Designing a minibinder against pyridoxamine 5'-phosphate oxidase

The starting design is an 84-residue helical minibinder that rests mainly through its fifth helix on its target, pyridoxamine 5'-phosphate oxidase from Thermogemmatispora.

Target sequence: MSQRDMRAALQRRSEIEITVKGRSSGRAYTYPVWFILEGEALYLLPVRGTETGWYKNLRQAPTLQVRAGQQTFATDVRLIEDQDRVAAITERFREKYGARQIQAYYPLINVAVEVPLSGQPG

Starting design: SLEKKFKKFLKYLSKNILKVFSSKGVSENDLFELLKKLEKEKSHKKQRKIIKKFLNKFFSDESDKHWLAEIILGFVNDEDEKAQ

The predicted pose of the binder on its target:
Amino acid sequence: MSQRDMRAALQRRSEIEITVKGRSSGRAYTYPVWFILEGEALYLLPVRGTETGWYKNLRQAPTLQVRAGQQTFATDVRLIEDQDRVAAITERFREKYGARQIQAYYPLINVAVEVPLSGQPG
Amino acid sequence: SLEKKFKKFLKYLSKNILKVFSSKGVSENDLFELLKKLEKEKSHKKQRKIIKKFLNKFFSDESDKHWLAEIILGFVNDEDEKAQ
């Protein structure tokens, strides 16, 4: 699948699916998540920060699959704990989804996840 | 043990989310039956469909539905809660 096709699918969507490997079981778990697309990466904001189950799974195995409609890809991810970067990403979520919604839905914001679009140099 | 897990589920949702459910007419029994159905279902894809169908009955706002779906799945599939 080309990055252009994935980009187009992402631009049409408010949510995607991520699939992560369970840290104890090794099973695949799939979640609907919000995201922002910035430059050559997606950014995710775990709804309960470091306490979010799928984030804990990524800490053990920092890979995931993204599904946007019929488009899928899998990649290694970066866990973002720098609070200045987390704050900047959070502001982009507020712009996309609404400040009121981010305040109401995210009781703990202390990490983010960077998901590079596959094979694209920064 | 389902009753024990339901008490954990209510605690996990917390007061704020329970008020959101109550404001849309979702009873504690509705939530219990949802959890019961999810506990029987082994497929993640089918669990997501069950949750979506449940939320569509009571909610129209897409952002609320997305958020609640992620929260409910977070509880059902949290491996800390599944430790034996």
């Amino acid at each position: 699948m080309s990055q252009r096709d994935m980009r187009a699918a992402l631009q049409r969507r408010s949510e995607i699916e991520i699939t992560v490997k369970g840290r104890s079981s090794g099973r695949a778990y799939t979640y609907p998540v919000w995201f922002i697309l910035e430059g050559e990466a997606l950014y995710l904001l775990p709804v309960r920060g470091t306490e979010t189950g799928w984030y804990k799974n990524l800490r053990q195995a920092p890979t995931l699959q993204v599904r946007a409609g019929q488009q899928t890809f899998a990649t290694d991810v970066r866990l973002i704990e720098d609070q200045d970067r987390v704050a900047a990403i959070t502001e982009r979520f507020r712009e996309k989804y609404g400040a009121r919604q981010i305040q109401a839905y995210y009781p703990l914001i202390n990490v983010a996840v960077e998901v590079p679009l596959s094979g694209q140099p920064g | 043990s389902l009753e024990k897990k339901f008490k954990k589920f209510l605690k996990y949702l917390s007061k704020n989310i329970l008020k959101v459910f109550s404001s849309k007419g979702v009873s504690e029994n509705d939530l219990f039956e949802l959890l019961k159905k999810l506990e029987k279902e082994k497929s993640h894809k089918k669990q997501r469909k069950i949750i979506k169908k449940f939320l569509n009955k009571f909610f129209s706002d897409e952002s609320d539905k997305h958020w609640l779906a992620e929260i409910i799945l977070g509880f059902v599939n949290d491996e800390d809660e599944k430790a034996q």

Early in helix 5, the binder's His66 and Trp67 meet target Trp34 and Tyr105, respectively. Midway along, Glu70 hydrogen-bonds to target Trp54, and the acidic far end engages the target's Arg23 to Ser25 loop and Lys56. Helices 1 and 4 add flanking contacts. All structures and binding effects here are computed, not measured. Each mutant is compared with the parent sequence, meaning the best design so far.

1. What does D61L do in the binder loop before helix 5? It reduces predicted binding. Neither side chain keeps a stable contact with the target. Binder Arg48 loses its salt bridge to target Glu17, but nothing at the mutated site explains the result.

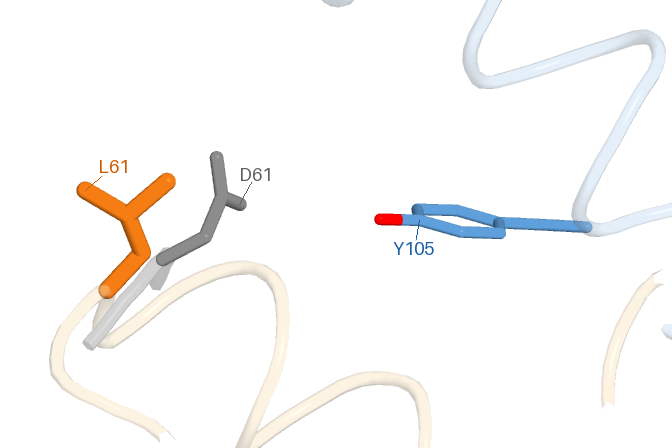
D61L near target Tyr105, with the old side chain gray, the new one orange and the target blue. Only one of the repeated predictions is pictured each time, with dashes for its possible hydrogen bonds; only those that persist from model to model count as bonds in the text.

2. How does D80L, late in helix 5, fare? Predicted binding is reduced. Asp80 forms salt bridges with target Arg23 and Lys56, whereas leucine finds no partner, and neighboring Glu79 loses hydrogen bonds to the backbone of target Arg23 and Ser24. This basic patch probably favors a negative charge.

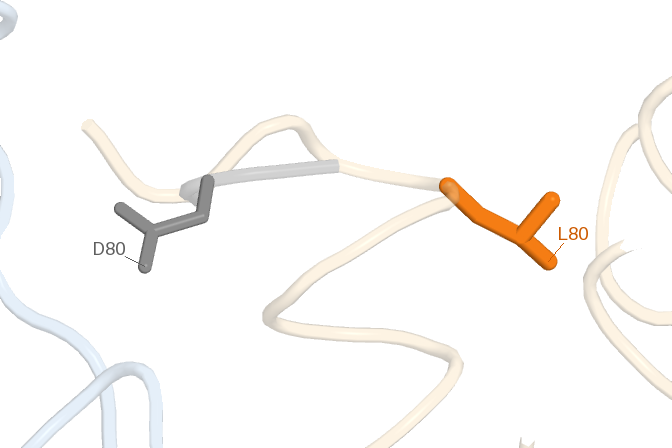
D80L, with the old binder laid onto the new pose and no target residue near enough to draw.

3. What follows from H44N in helix 4? Predicted binding is essentially unchanged. Asparagine lies against target Tyr29 as histidine does, and its added hydrogen bond to the backbone of target Thr30 brings no clear benefit. The parent sequence keeps His44.

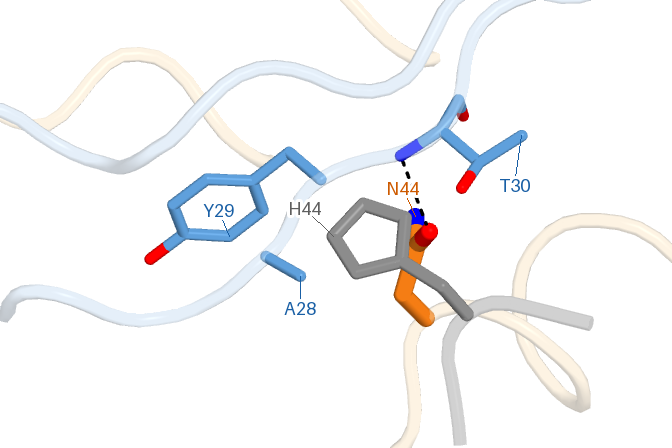
H44N beside target Ala28, Tyr29 and Thr30.

4. And H44I at the same position? Here predicted binding is reduced, although isoleucine still touches target Tyr29 and binder Asp64 gains packing against target Tyr105. The contacts give no clear cause; a polar side chain may better suit the backbone groups of this target strand.

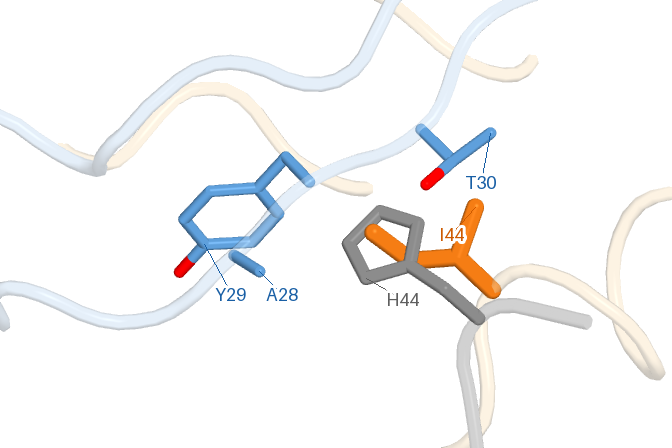
H44I beside target Ala28, Tyr29 and Thr30.

5. What happens with the loop mutation D61V? This mutant has reduced predicted binding, with no change in contacts. Since both hydrophobic replacements do worse, Asp61 may help the binder's own structure, perhaps by stabilizing the start of helix 5.

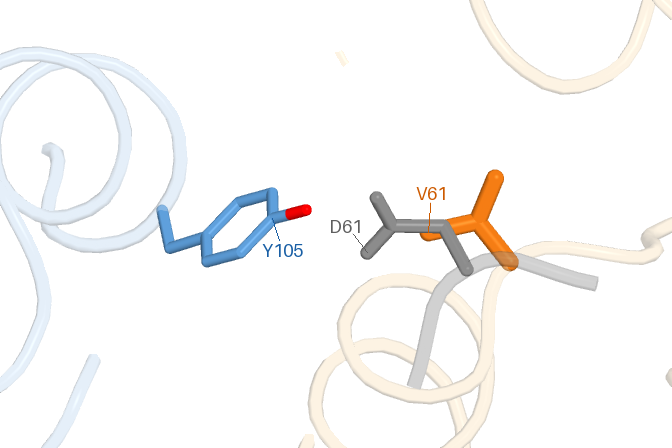
D61V near target Tyr105.

6. What comes of R48K+E70L, in helices 4 and 5? Predicted binding is greatly reduced. Lys48 lacks arginine's salt bridge to target Glu17. Leu70 gives up target Val47 and the hydrogen bond to target Trp54, settling against target Glu15 and Pro32. Packing on target Tyr29 and Tyr31 is also lost, while binder Asp64 gains a salt bridge to target Arg100. The missing polar links plausibly matter, but the two mutations cannot be judged separately here.

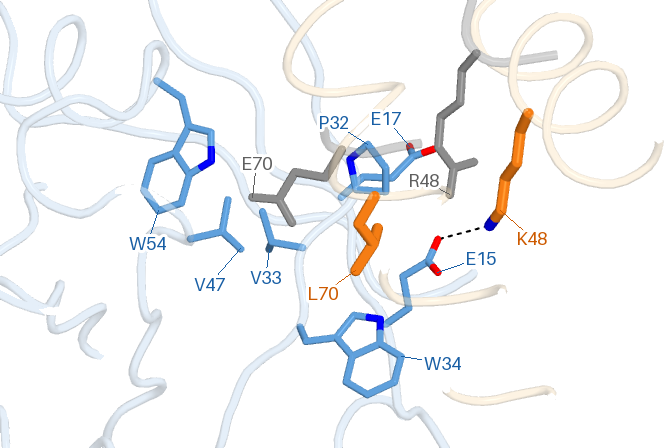
R48K+E70L among target Glu15, Glu17, Pro32, Val47 and Trp54.

7. What is the effect of W67M in helix 5? Predicted binding is improved, and this mutant becomes the parent sequence. Tryptophan touches only target Tyr105, while methionine also reaches target Trp34, Val47 and Tyr106. A flexible nonpolar chain seems to fit this aromatic cluster better than a rigid ring system. Binder Ser63 gains hydrogen bonds to target Trp34, though binder Arg48 loses its salt bridge.

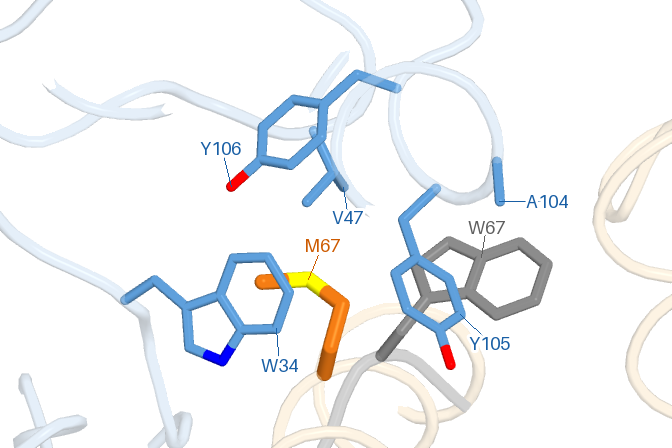
W67M among target Trp34, Val47, Tyr105 and Tyr106.

8. How does E62K+H66V, early in helix 5, compare? It improves predicted binding, and both mutations are carried forward. Glu62 has no lasting partner, but Lys62 forms a salt bridge with target Glu15, despite the like charge of target Arg13 nearby. Val66 drops histidine's hydrogen bond to target Glu15, keeps its packing and adds target Val33. The binder's Ser63 hydrogen bonds disappear, as does Met67's contact with target Val47. Charge pairing, nonpolar fit or both could explain the gain.

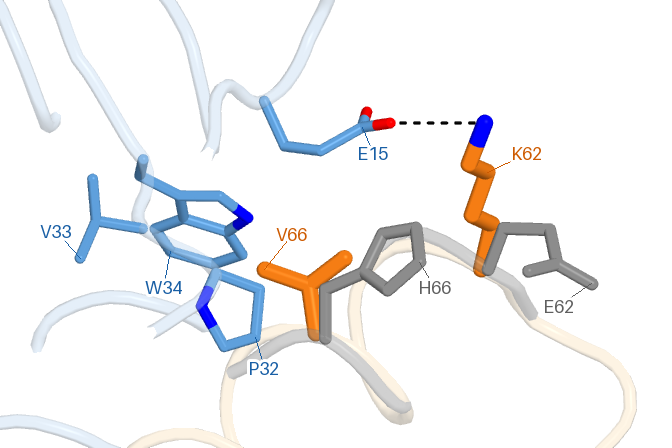
E62K+H66V with target Glu15, Pro32, Val33 and Trp34.

9. What does S63G do in the same stretch? Predicted binding is improved, so Gly63 joins the parent sequence. Serine rests against target Trp34, whereas glycine only grazes it. The contacts do not account for the gain.

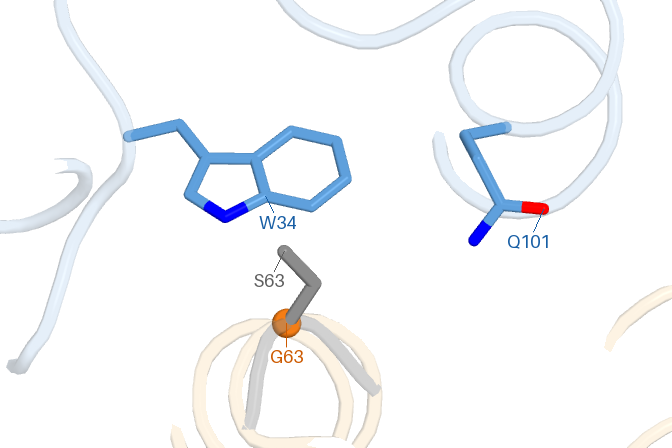
S63G near target Trp34 and Gln101.

10. What results from H44N+G63K, in helices 4 and 5? Predicted binding is about unchanged, and neither mutation is kept. Asn44 reproduces histidine's current contacts with target Tyr29 and Thr30. Lys63 reaches target Ser14, Trp34 and Tyr97, so a long side chain apparently fits, though the extra contacts give this pair no advantage.

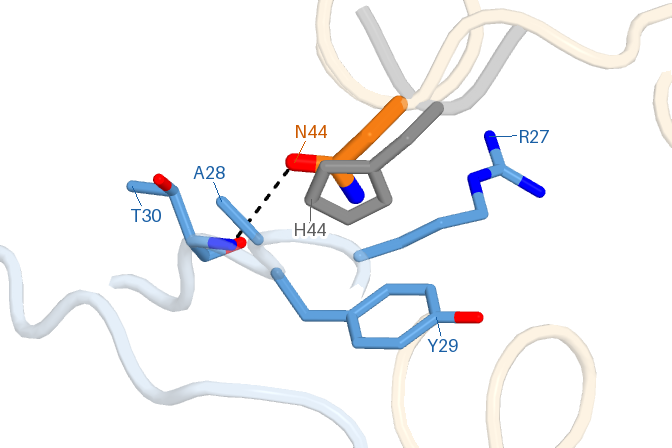
H44N with target Arg27, Ala28, Tyr29 and Thr30.

11. How does the design respond to V20A in helix 2? Predicted binding stays much the same. Valine only brushes target Tyr105 and alanine has no stable contact, suggesting there is little to lose. Val20 stays.

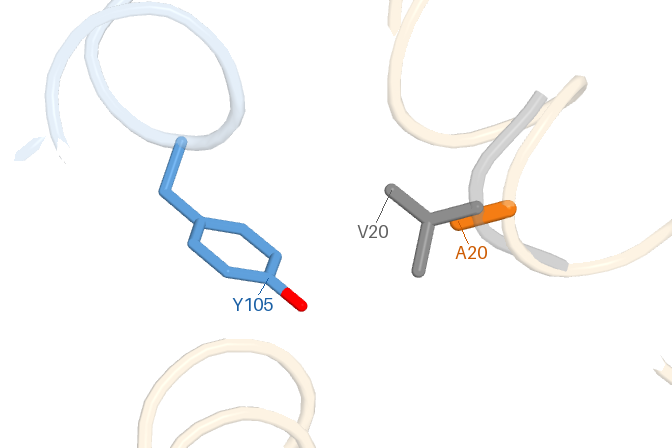
V20A near target Tyr105.

12. What about Y12E+E79W, in helices 1 and 5? The pair leaves predicted binding roughly unchanged and is not adopted. Glu12 retains little of tyrosine's contact with target Arg48, and Trp79 loses glutamate's hydrogen bonds to target Arg23, Ser24, Ser25 and Tyr29. New packing may compensate: binder Ser14, Ile71 and Asn77 meet target Pro107, Tyr105 and Tyr31, respectively.

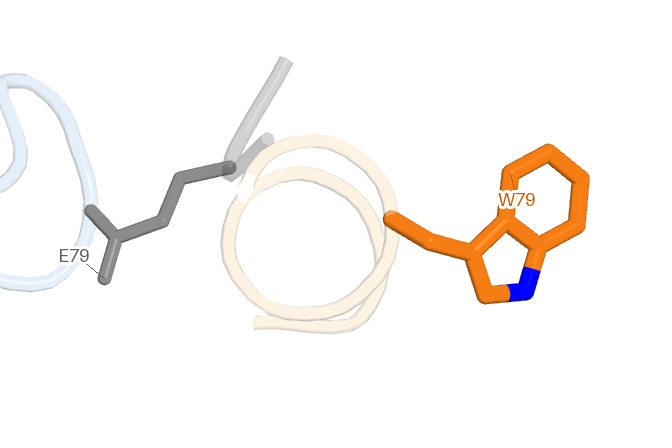
E79W, with the old binder overlaid on the new pose and no target residue within drawing range.

13. Where does E70V, midway along helix 5, lead? Predicted binding is reduced. Glutamate lies against target Val33 and Val47 and hydrogen-bonds to target Trp54, while valine touches only target Tyr31. Like leucine, it cannot accept a hydrogen bond from the tryptophan's ring NH, a likely reason for the loss.

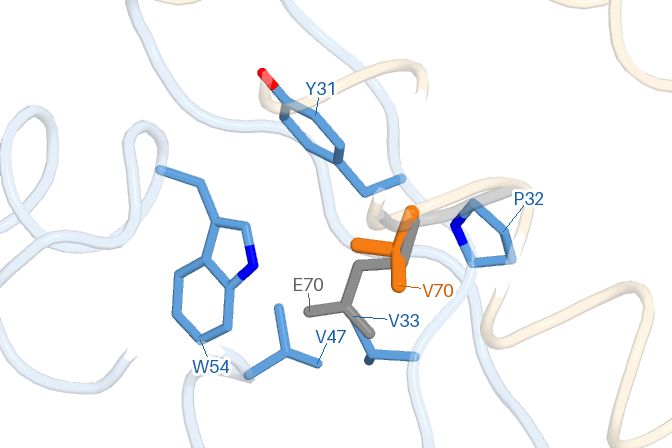
E70V among target Tyr31, Val33, Val47 and Trp54.

14. What does K42R do in the loop before helix 4? Predicted binding is effectively unchanged, and Lys42 remains. Both residues hydrogen-bond to target Arg27 through their own backbone, which presumably makes the side-chain swap unimportant.

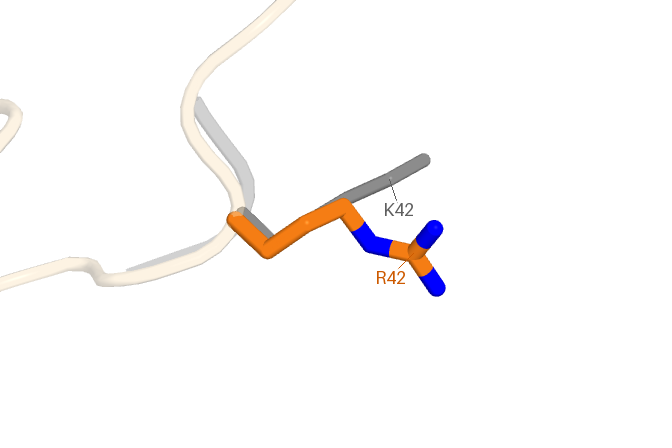
K42R, with no target residue close enough to show.

15. How does D80E, late in helix 5, turn out? Predicted binding is improved, and the mutation enters the parent sequence. Asp80 pairs with target Arg23 and Lys56, whereas the longer Glu80 pairs with target Arg27. Binder Asn77 gains a hydrogen bond and packing with target Tyr31, and binder His44 moves its hydrogen bond from the backbone of target Thr30 to that of Ala28. Binder Glu81 now holds the target loop formerly held by Glu79, so the gain may reflect a repositioning of the whole acidic end.

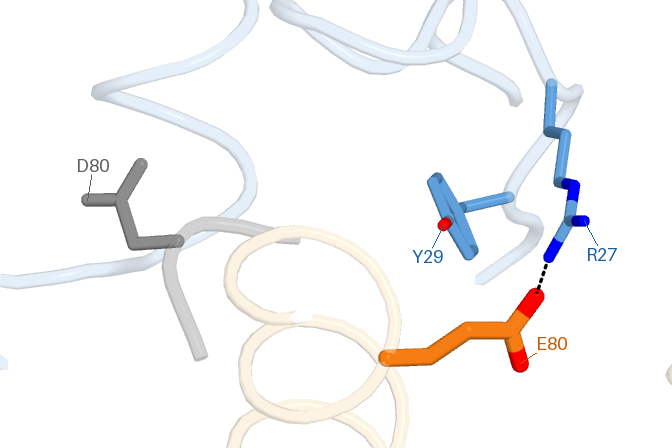
D80E with target Arg27 and Tyr29, the old binder laid onto the new pose.

16. What happens with E70Q in the middle of helix 5? Predicted binding is nearly unchanged, so Glu70 stays. Glutamine preserves the contacts with target Val33, Val47 and Trp54 and adds a hydrogen bond to the backbone of target Pro32. Set beside leucine and valine, it suggests that reach and hydrogen bonding matter more than charge.

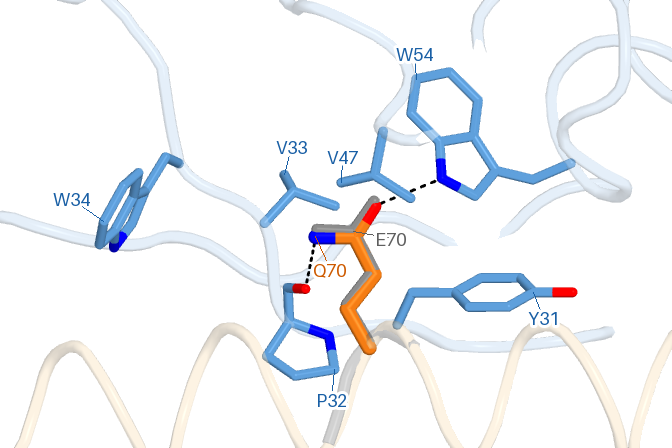
E70Q among target Pro32, Val33, Val47 and Trp54.

17. And E81D, near the end of that helix? Predicted binding holds about level, and Glu81 is retained. The shorter acid still hydrogen-bonds to the target's Arg23 to Ser25 loop. Other changes may cancel out: binder Asp78 loses its salt bridge to target Lys56, for example, while binder His44 and Glu80 gain hydrogen bonds to target Arg27 and Tyr29, respectively.

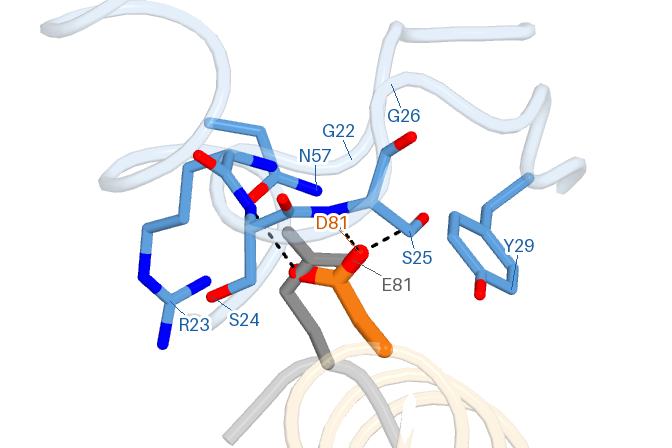
E81D beside target Gly22, Arg23, Ser24, Ser25 and Tyr29.

18. What is the result of L68M in helix 5? Predicted binding is practically unchanged. Both side chains lean on target Tyr105 and seem to offer similar nonpolar surface. Binder Val66 picks up target Trp34 without evident benefit, and Leu68 stays.

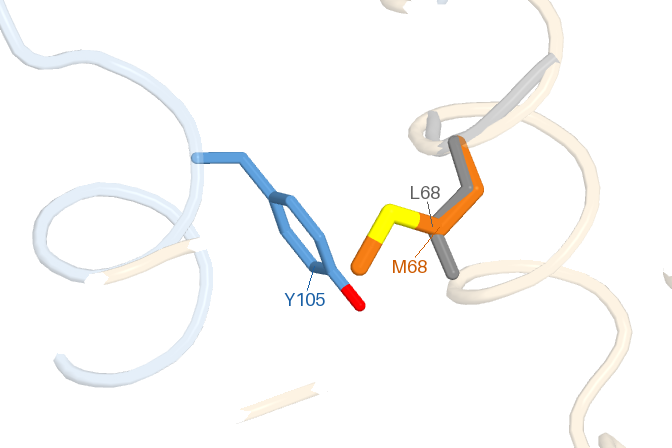
L68M against target Tyr105.

19. How does I71F, one helical turn further on, fare? It leaves predicted binding about unchanged and is not kept. Isoleucine touches target Tyr105, and the larger ring adds target Val47, Arg48 and Pro107. Binder Tyr12, however, loses its backbone hydrogen bond to target Arg48, possibly offsetting that packing.

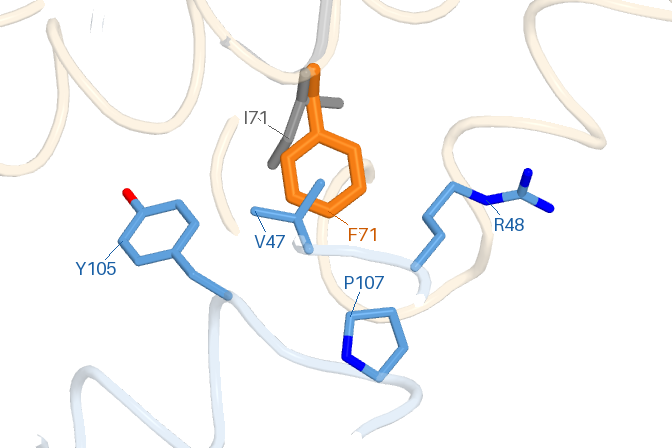
I71F among target Val47, Arg48, Tyr105 and Pro107.

The best design overall is mutant 15, which carries E62K+S63G+H66V+W67M+D80E. Its predicted binding is greatly improved over the start, and its interface is modelled with confidence.

Final design: SLEKKFKKFLKYLSKNILKVFSSKGVSENDLFELLKKLEKEKSHKKQRKIIKKFLNKFFSDKGDKVMLAEIILGFVNDEEEKAQ

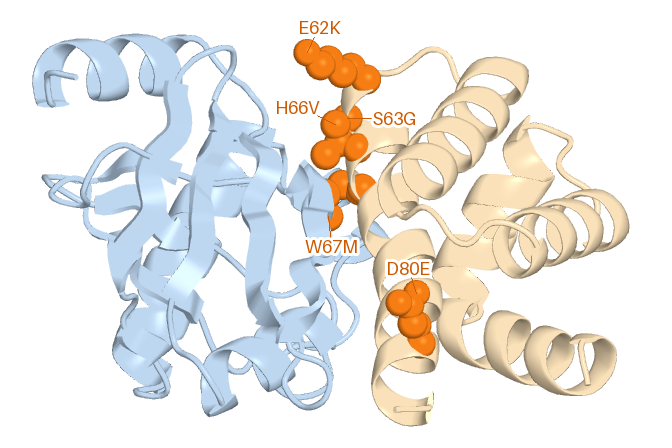
The final complex, with the target pale blue, the binder pale orange and side chains that differ from the start as orange spheres.

The predictions favor a binder whose helix 5 carries the interface. At its start, they favor Gly63 and the jointly tested Lys62 and Val66, which set a positive charge by target Glu15 and a compact nonpolar group on target Pro32 and Val33. Flexible Met67 suits the target's Trp34, Tyr105 and Tyr106, with nonpolar binder residues 68 and 71 alongside. Binder position 70 does best with a long hydrogen-bond acceptor, glutamate or glutamine, facing target Trp54. At the far end, the binder's Asp78 and Glu80 pair with the target's Arg23, Lys56 and Arg27, while an acid at 81 holds the Arg23 to Ser25 loop. On helix 4, histidine or asparagine at 44 suits target Tyr29.

The predictions disfavor aliphatic replacements at binder positions 44, 61, 70 and 80, and they do not reliably reward a larger side chain merely for touching more of the target.